Client: The target is the aldehyde-activating protein from Planctobacterium marinum: MQSDTAMAMLFKGHCSCQTIELKLRLPHPLKCYAPRACDCDFCTTKGINWLSDPKGSLEIHCTKAPKMVRQGSQQADFISCAQCAEVVAVILDKGDAKLGAVNSTMLDNGQDCKEPQTASPQKLSAEDKARRWSKIWMPVTLDLL

The starting design is a 63-residue minibinder: VLNFSPAYLSYTIRELREQILYAQSLIAKYRDSKDKDDREIYKYGREALRSVKAALAYHIANQ

In silico complex, binder last:
Amino acid sequence: MQSDTAMAMLFKGHCSCQTIELKLRLPHPLKCYAPRACDCDFCTTKGINWLSDPKGSLEIHCTKAPKMVRQGSQQADFISCAQCAEVVAVILDKGDAKLGAVNSTMLDNGQDCKEPQTASPQKLSAEDKARRWSKIWMPVTLDLL
Amino acid sequence: VLNFSPAYLSYTIRELREQILYAQSLIAKYRDSKDKDDREIYKYGREALRSVKAALAYHIANQ
Repeated sequence: MQSDTAMAMLFKGHCSCQTIELKLRLPHPLKCYAPRACDCDFCTTKGINWLSDPKGSLEIHCTKAPKMVRQGSQQADFISCAQCAEVVAVILDKGDAKLGAVNSTMLDNGQDCKEPQTASPQKLSAEDKARRWSKIWMPVTLDLL
Repeated sequence: VLNFSPAYLSYTIRELREQILYAQSLIAKYRDSKDKDDREIYKYGREALRSVKAALAYHIANQ
């Protein structure tokens, strides 16, 4: 029997219309995390709180194809529900892997998180953004249809 | 009336069994710590274990 070194807490979420379902695995309880509130216009307008842990993982399951929207330096895709328009995640496709973060407001128990902390990644160069994402984001699997 | 977190209604039996193992690991890790924050994680692990076990029993009974 395989002992799992990747044992993690499982948290679930979804967009309001439930077309997109989320499975988030983290090494710590949600109450240990302060999501990052990006101060760009897009994120503040949509009230997005980013959550990730490089030792965690995110599964995104869609019954209909989501919309992919790029902002800023045009490097990462925001995953938006095509029906209710809610933004559930952001991903960077690195060819052989996807890294990303989840919008904690989409999680069933997202209120357990600490107060969000403001982040200003839009002030970083494209290279510095990608370097930062490699350090703080987590593996993402996107399963369409 | 449920005696466990309603969020666990959407979990599979396999997922619930995995969560029991994780809660047990939190309990074991922090059982003897005197640190105030660690005591809170320990309490969290105890309640999570109780809730997940109740959810698992519910799912097995309704299989």

How does it sit?

Consultant: All structures and binding effects here are computed, not measured. Binder S10, Y11, E15 and Q19 lie against the target strand running from M9 to K12, with E15 forming salt bridges to target K12 and K23. Binder Y22 covers target M7, A8 and M9. From the binder's third helix, E40, I41 and Y44 reach the patch around target P29, K31 and C32.

Client: Taking the best design so far as the parent each time, what does Q19I+Y22L do?

Consultant: Both sit in helix 2. Q19 hydrogen-bonds to the target backbone at A8 and L10, and Y22 does so at P27. Predicted binding is greatly reduced, and no reliable pose emerges. Aliphatic side chains cannot make those bonds, which may matter, but neither change can be blamed alone.

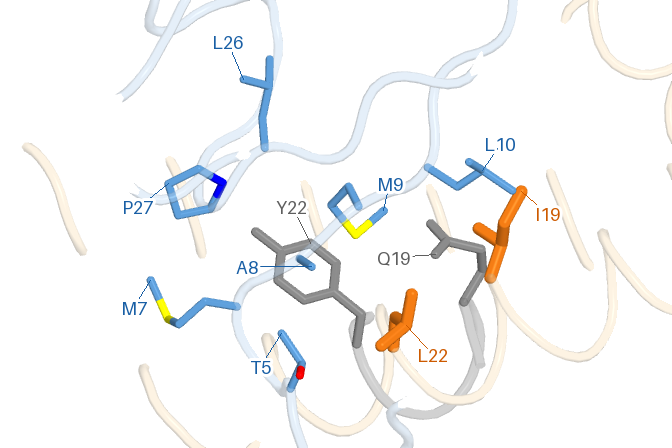
Q19I+Y22L near target M7, A8, M9, L10 and P27, with old side chains gray, new ones orange and target residues blue. Each close-up shows one of several predicted models, with close polar atoms joined by dashes; the text goes by what most predictions agree on, which may be fewer bonds.

Client: What about Y11H?

Consultant: Y11, in a binder loop, rests against target L10 and K12 and hydrogen-bonds to the L10 backbone. The change is predicted to destabilize the complex severely. The binder cannot be placed with confidence, perhaps because the smaller, more polar ring covers that surface poorly.

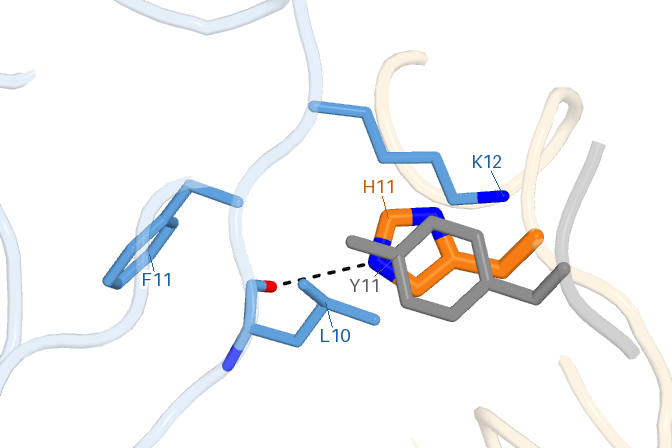
Y11H beside target L10, F11 and K12.

Client: And R14E+K36E?

Consultant: R14 in helix 2 and K36 in helix 3 have no lasting contact with the target. Predicted binding is essentially unchanged, so the parent stays. The glutamates make no lasting contact either, which probably explains why the charge reversals are tolerated.

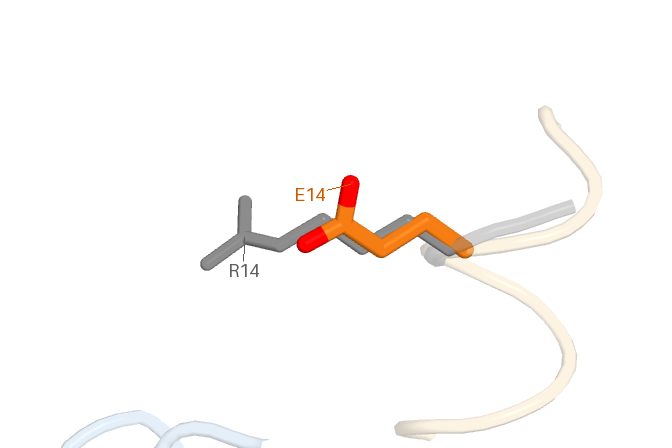
R14E, with no target residue near enough to draw.

Client: How does A7K+Y11E fare?

Consultant: A7, in helix 1, grazes target D108 and N109, while Y11 holds target L10 and K12. Predicted binding is reduced. The binder adopts a different pose in which neither new residue steadily engages the target. Losing the aromatic ring is a plausible cause, though the lysine may contribute.

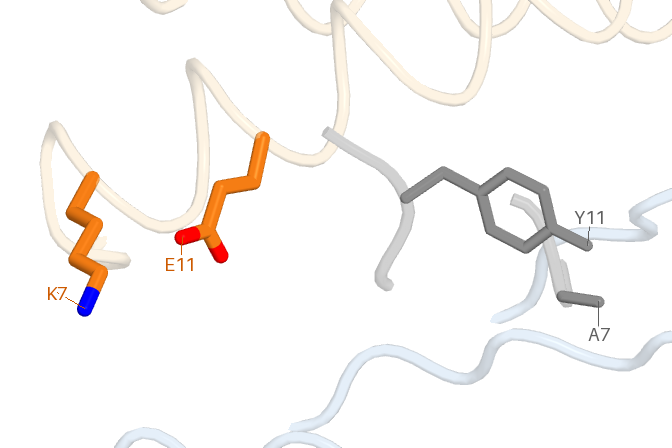
A7K+Y11E, with the old binder laid onto the new pose and no target residue close enough to show.

Client: What happens with S10Y?

Consultant: S10, in helix 1, hydrogen-bonds through its backbone to target K12. Predicted binding is sharply reduced, with no dependable pose. Tyrosine has the same backbone, so the likelier trouble is finding room for its bulky ring.

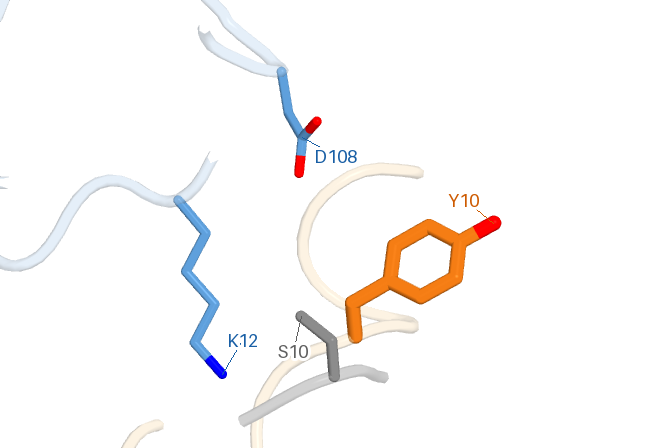
S10Y with target K12 and D108.

Client: And L21N+Y22E?

Consultant: In helix 2, L21 only brushes target M7, while Y22 lies over target M7, A8 and M9 and bonds to the P27 backbone. Predicted binding is greatly improved, and this design becomes the parent.

N21 has no steady contact. E22 keeps the packing but hydrogen-bonds to the backbone of target A8, a partner that binder Q19 gives up. Binder S25 now meets target M7, and binder I41 meets target P29. A carboxylate may suit the backbone of this target loop better than a large ring does, but the two changes are not tested separately.

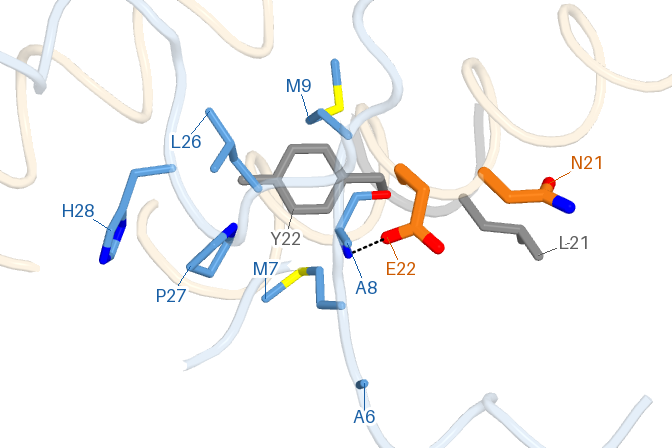
L21N+Y22E near target M7, A8, M9 and P27.

Client: What does Y30L do on that parent?

Consultant: Y30, in helix 2, has only glancing contact with target H28. The change is predicted to stabilize the complex and is carried forward with L21N+Y22E.

L30 itself has no steady target contact. Binder A7 settles against target N109, binder E40 switches its salt bridge from target K31 to K114, and binder I41 trades target P29 for H28. Binder E22 loses target M9. The benefit seems indirect, perhaps a small resettling of the helices once the ring is gone.

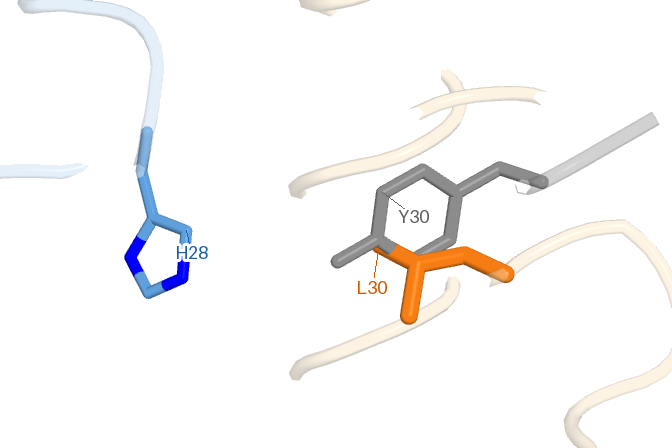
Y30L beside target H28.

Client: What about I41K?

Consultant: I41, in helix 3, nestles against target H28 and C32. Predicted binding is reduced. Lysine keeps both contacts, and binder L26 gains one with target P29, so the contacts alone do not explain it. A flexible, charged chain may fit this patch less well than isoleucine.

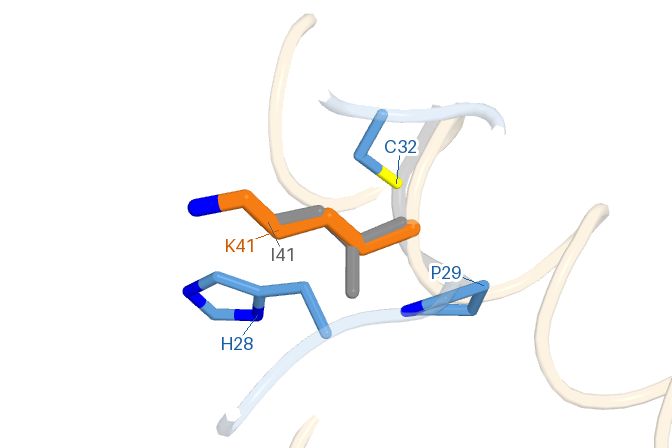
I41K among target H28, P29 and C32.

Client: And S25R+Y44I?

Consultant: S25 in helix 2 touches target M7, and Y44 in helix 3 spans target P29, K31 and C32. Together the changes are predicted to destabilize the complex. Both new residues keep those partners, but binder E47 loses its salt bridge to target K31. That loss may matter, although it cannot be assigned to either change.

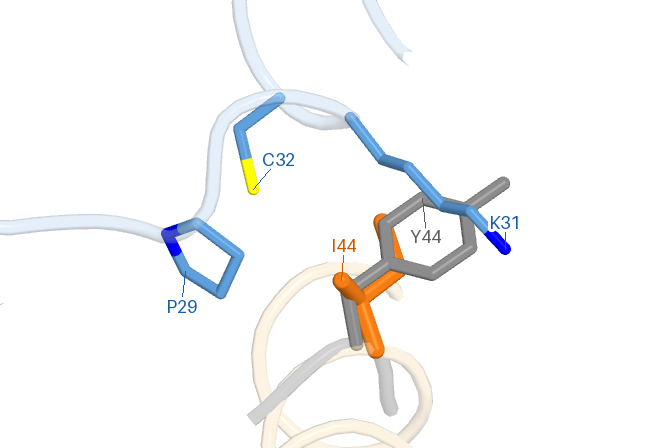
Y44I against target P29, K31 and C32.

Client: How does Y11W compare?

Consultant: The parent's Y11 still lies on target L10 and K12 and bonds to the L10 backbone. Predicted binding is about the same, and the parent is kept. Tryptophan retains the packing without the bond. Binder E22 and L26 gain contacts with target M9 and P29 respectively, while binder A7, S10 and E15 lose theirs with target N109, K12 and L10. A large aromatic face appears to be enough here.

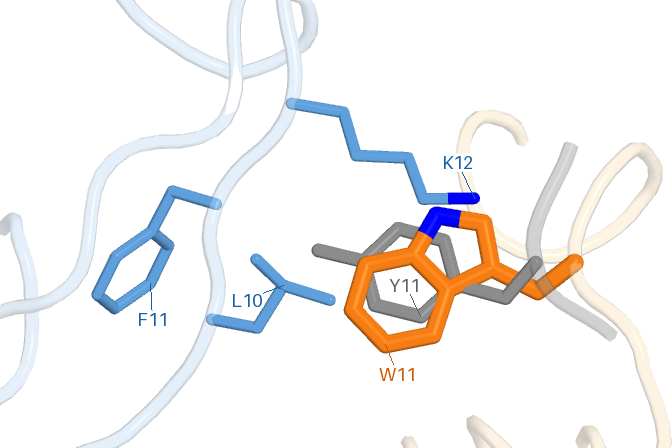
Y11W with target L10, F11 and K12.

Client: What does G45S do?

Consultant: G45, in helix 3, skims target P29. Predicted binding is effectively unchanged, so the change is not kept. Serine makes the same faint contact, suggesting room for a small side chain but little to gain from it.

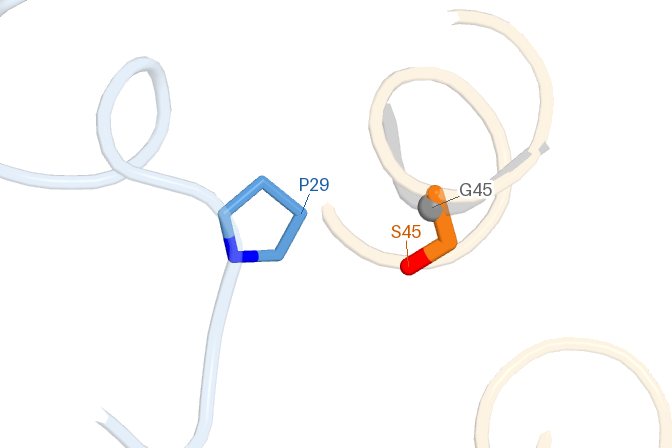
G45S near target P29.

Client: And I41L?

Consultant: This replaces the isoleucine lying against target H28 and C32. Predicted binding is strongly reduced. Leucine sits on target P29, K31 and C32 instead. Binder E22 and L26 gain packing, but binder E40 loses its salt bridge to target K114, and binder Y44 and A7 lose target C32 and N109 respectively. Since both leucine and lysine fall short, isoleucine's particular branching probably matters beyond its hydrophobicity.

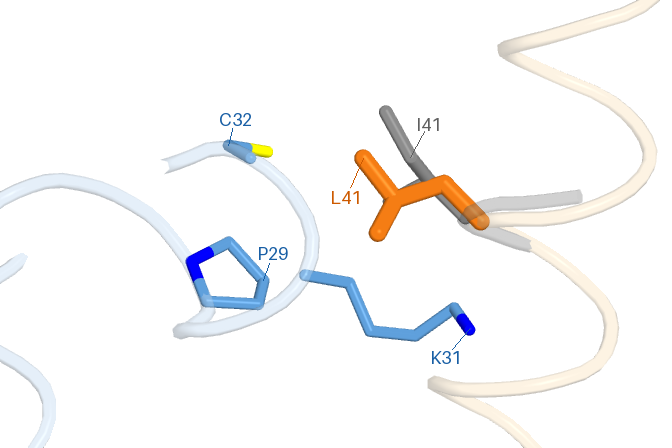
I41L with target P29, K31 and C32, the old binder laid onto the new pose.

Client: What about L26Y?

Consultant: Binder L26, in helix 2, leans on target M7. The change is predicted to destabilize the complex greatly. Tyrosine keeps that contact and adds a hydrogen bond to target H28, but binder A7, Q19 and E22 lose their packing on target N109, L10 and A8 respectively. Accommodating the ring apparently costs more than the new bond returns.

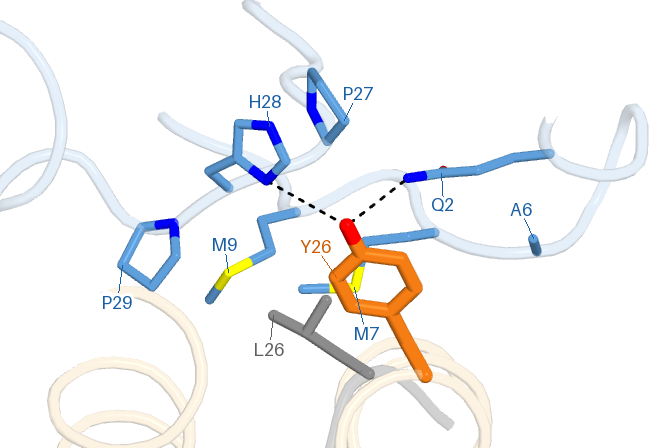
L26Y among target M7, M9, P27, H28 and P29.

Client: How does A7K+E22F fare?

Consultant: In this parent, A7 fits against target D108 and N109, and E22 contacts target M7 and A8, bonding to the A8 backbone. Predicted binding is much reduced.

The pose shifts, leaving K7 just grazing target F11 and N109, while F22 covers target M7, A8 and M9 without a hydrogen bond. Binder Q19 regains its bond to target A8. Helix 3 gains packing on target M9 and P29, but its E40 loses target K114 and its Y44 loses target K31 and C32. Crowding at binder position 7 or the missing carboxylate at 22 could each be responsible.

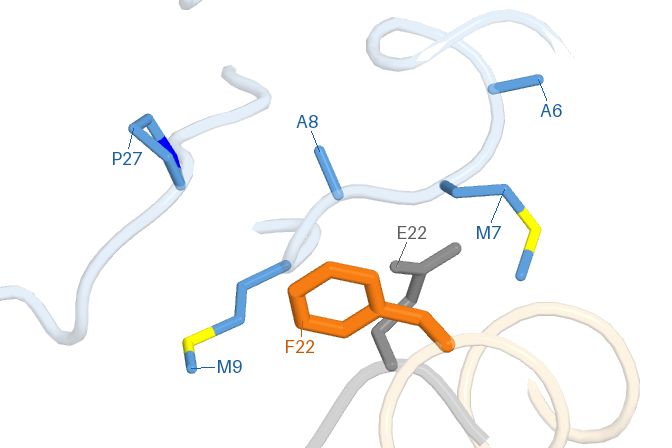
E22F near target M7, A8 and M9.

Client: And E40R?

Consultant: E40, in helix 3, forms a salt bridge with target K114. Predicted binding is reduced. Arginine puts a positive charge close to that lysine, likely turning attraction into repulsion.

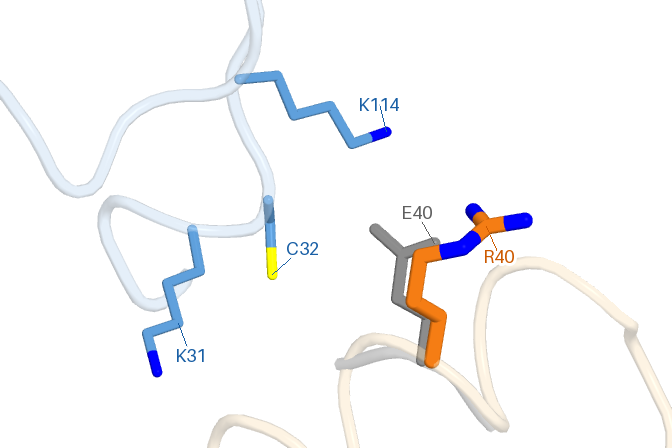
E40R with target K31, C32 and K114.

Client: What happens with Y11F?

Consultant: Y11 lays its ring on target L10 and K12 and hydrogen-bonds to the L10 backbone. Predicted binding is practically unchanged, and the parent stays. Phenylalanine keeps the packing without the bond, which suggests that the ring matters more than the hydroxyl.

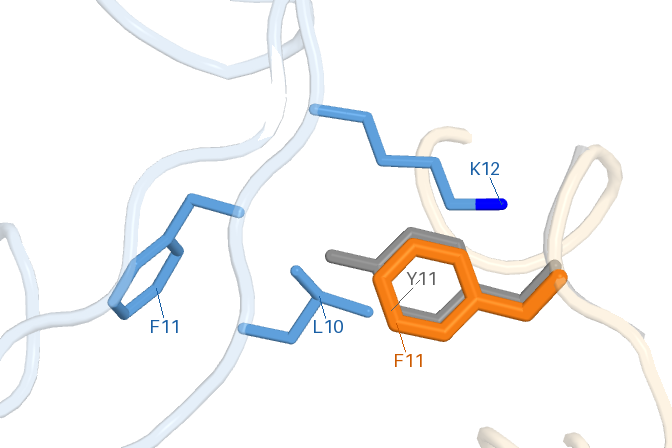
Y11F beside target L10, F11 and K12.

Client: Which design comes out best overall?

Consultant: The one carrying L21N+Y22E+Y30L, with a confidently modelled interface and predicted binding greatly improved over the start: VLNFSPAYLSYTIRELREQINEAQSLIAKLRDSKDKDDREIYKYGREALRSVKAALAYHIANQ

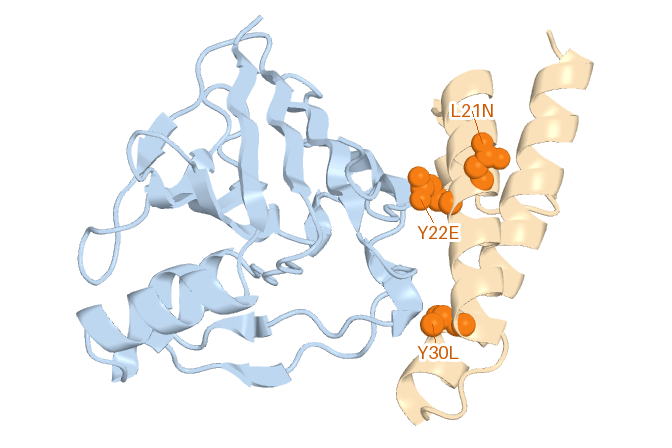
The whole final complex, with the target pale blue, the binder pale orange and side chains that differ from the start as orange spheres.

Client: So what does this target want from a binder?

Consultant: Along target L10 and K12, the predictions favor a large, mostly nonpolar aromatic at binder position 11, where tyrosine, phenylalanine and tryptophan all serve. Nearby they favor a small residue at 10, and possibly at 7. Binder E15 supplies salt bridges and Q19 a bond to the target backbone, though neither is tested alone.

Around target M7 and A8, they favor binder E22, introduced together with N21, and leucine over tyrosine at both 26 and 30. In helix 3, they favor isoleucine at 41 against target H28 and C32, and an acidic residue at 40 facing target K114. The best design also keeps binder Y44 across target P29, K31 and C32, with binder E47 paired to that lysine.

They argue against histidine, and probably glutamate, at binder position 11, tyrosine at 10 or 26, a positive charge at 40, and lysine or even leucine at 41. Nonpolar residues at 22 also look unfavorable, though they appear only alongside other changes.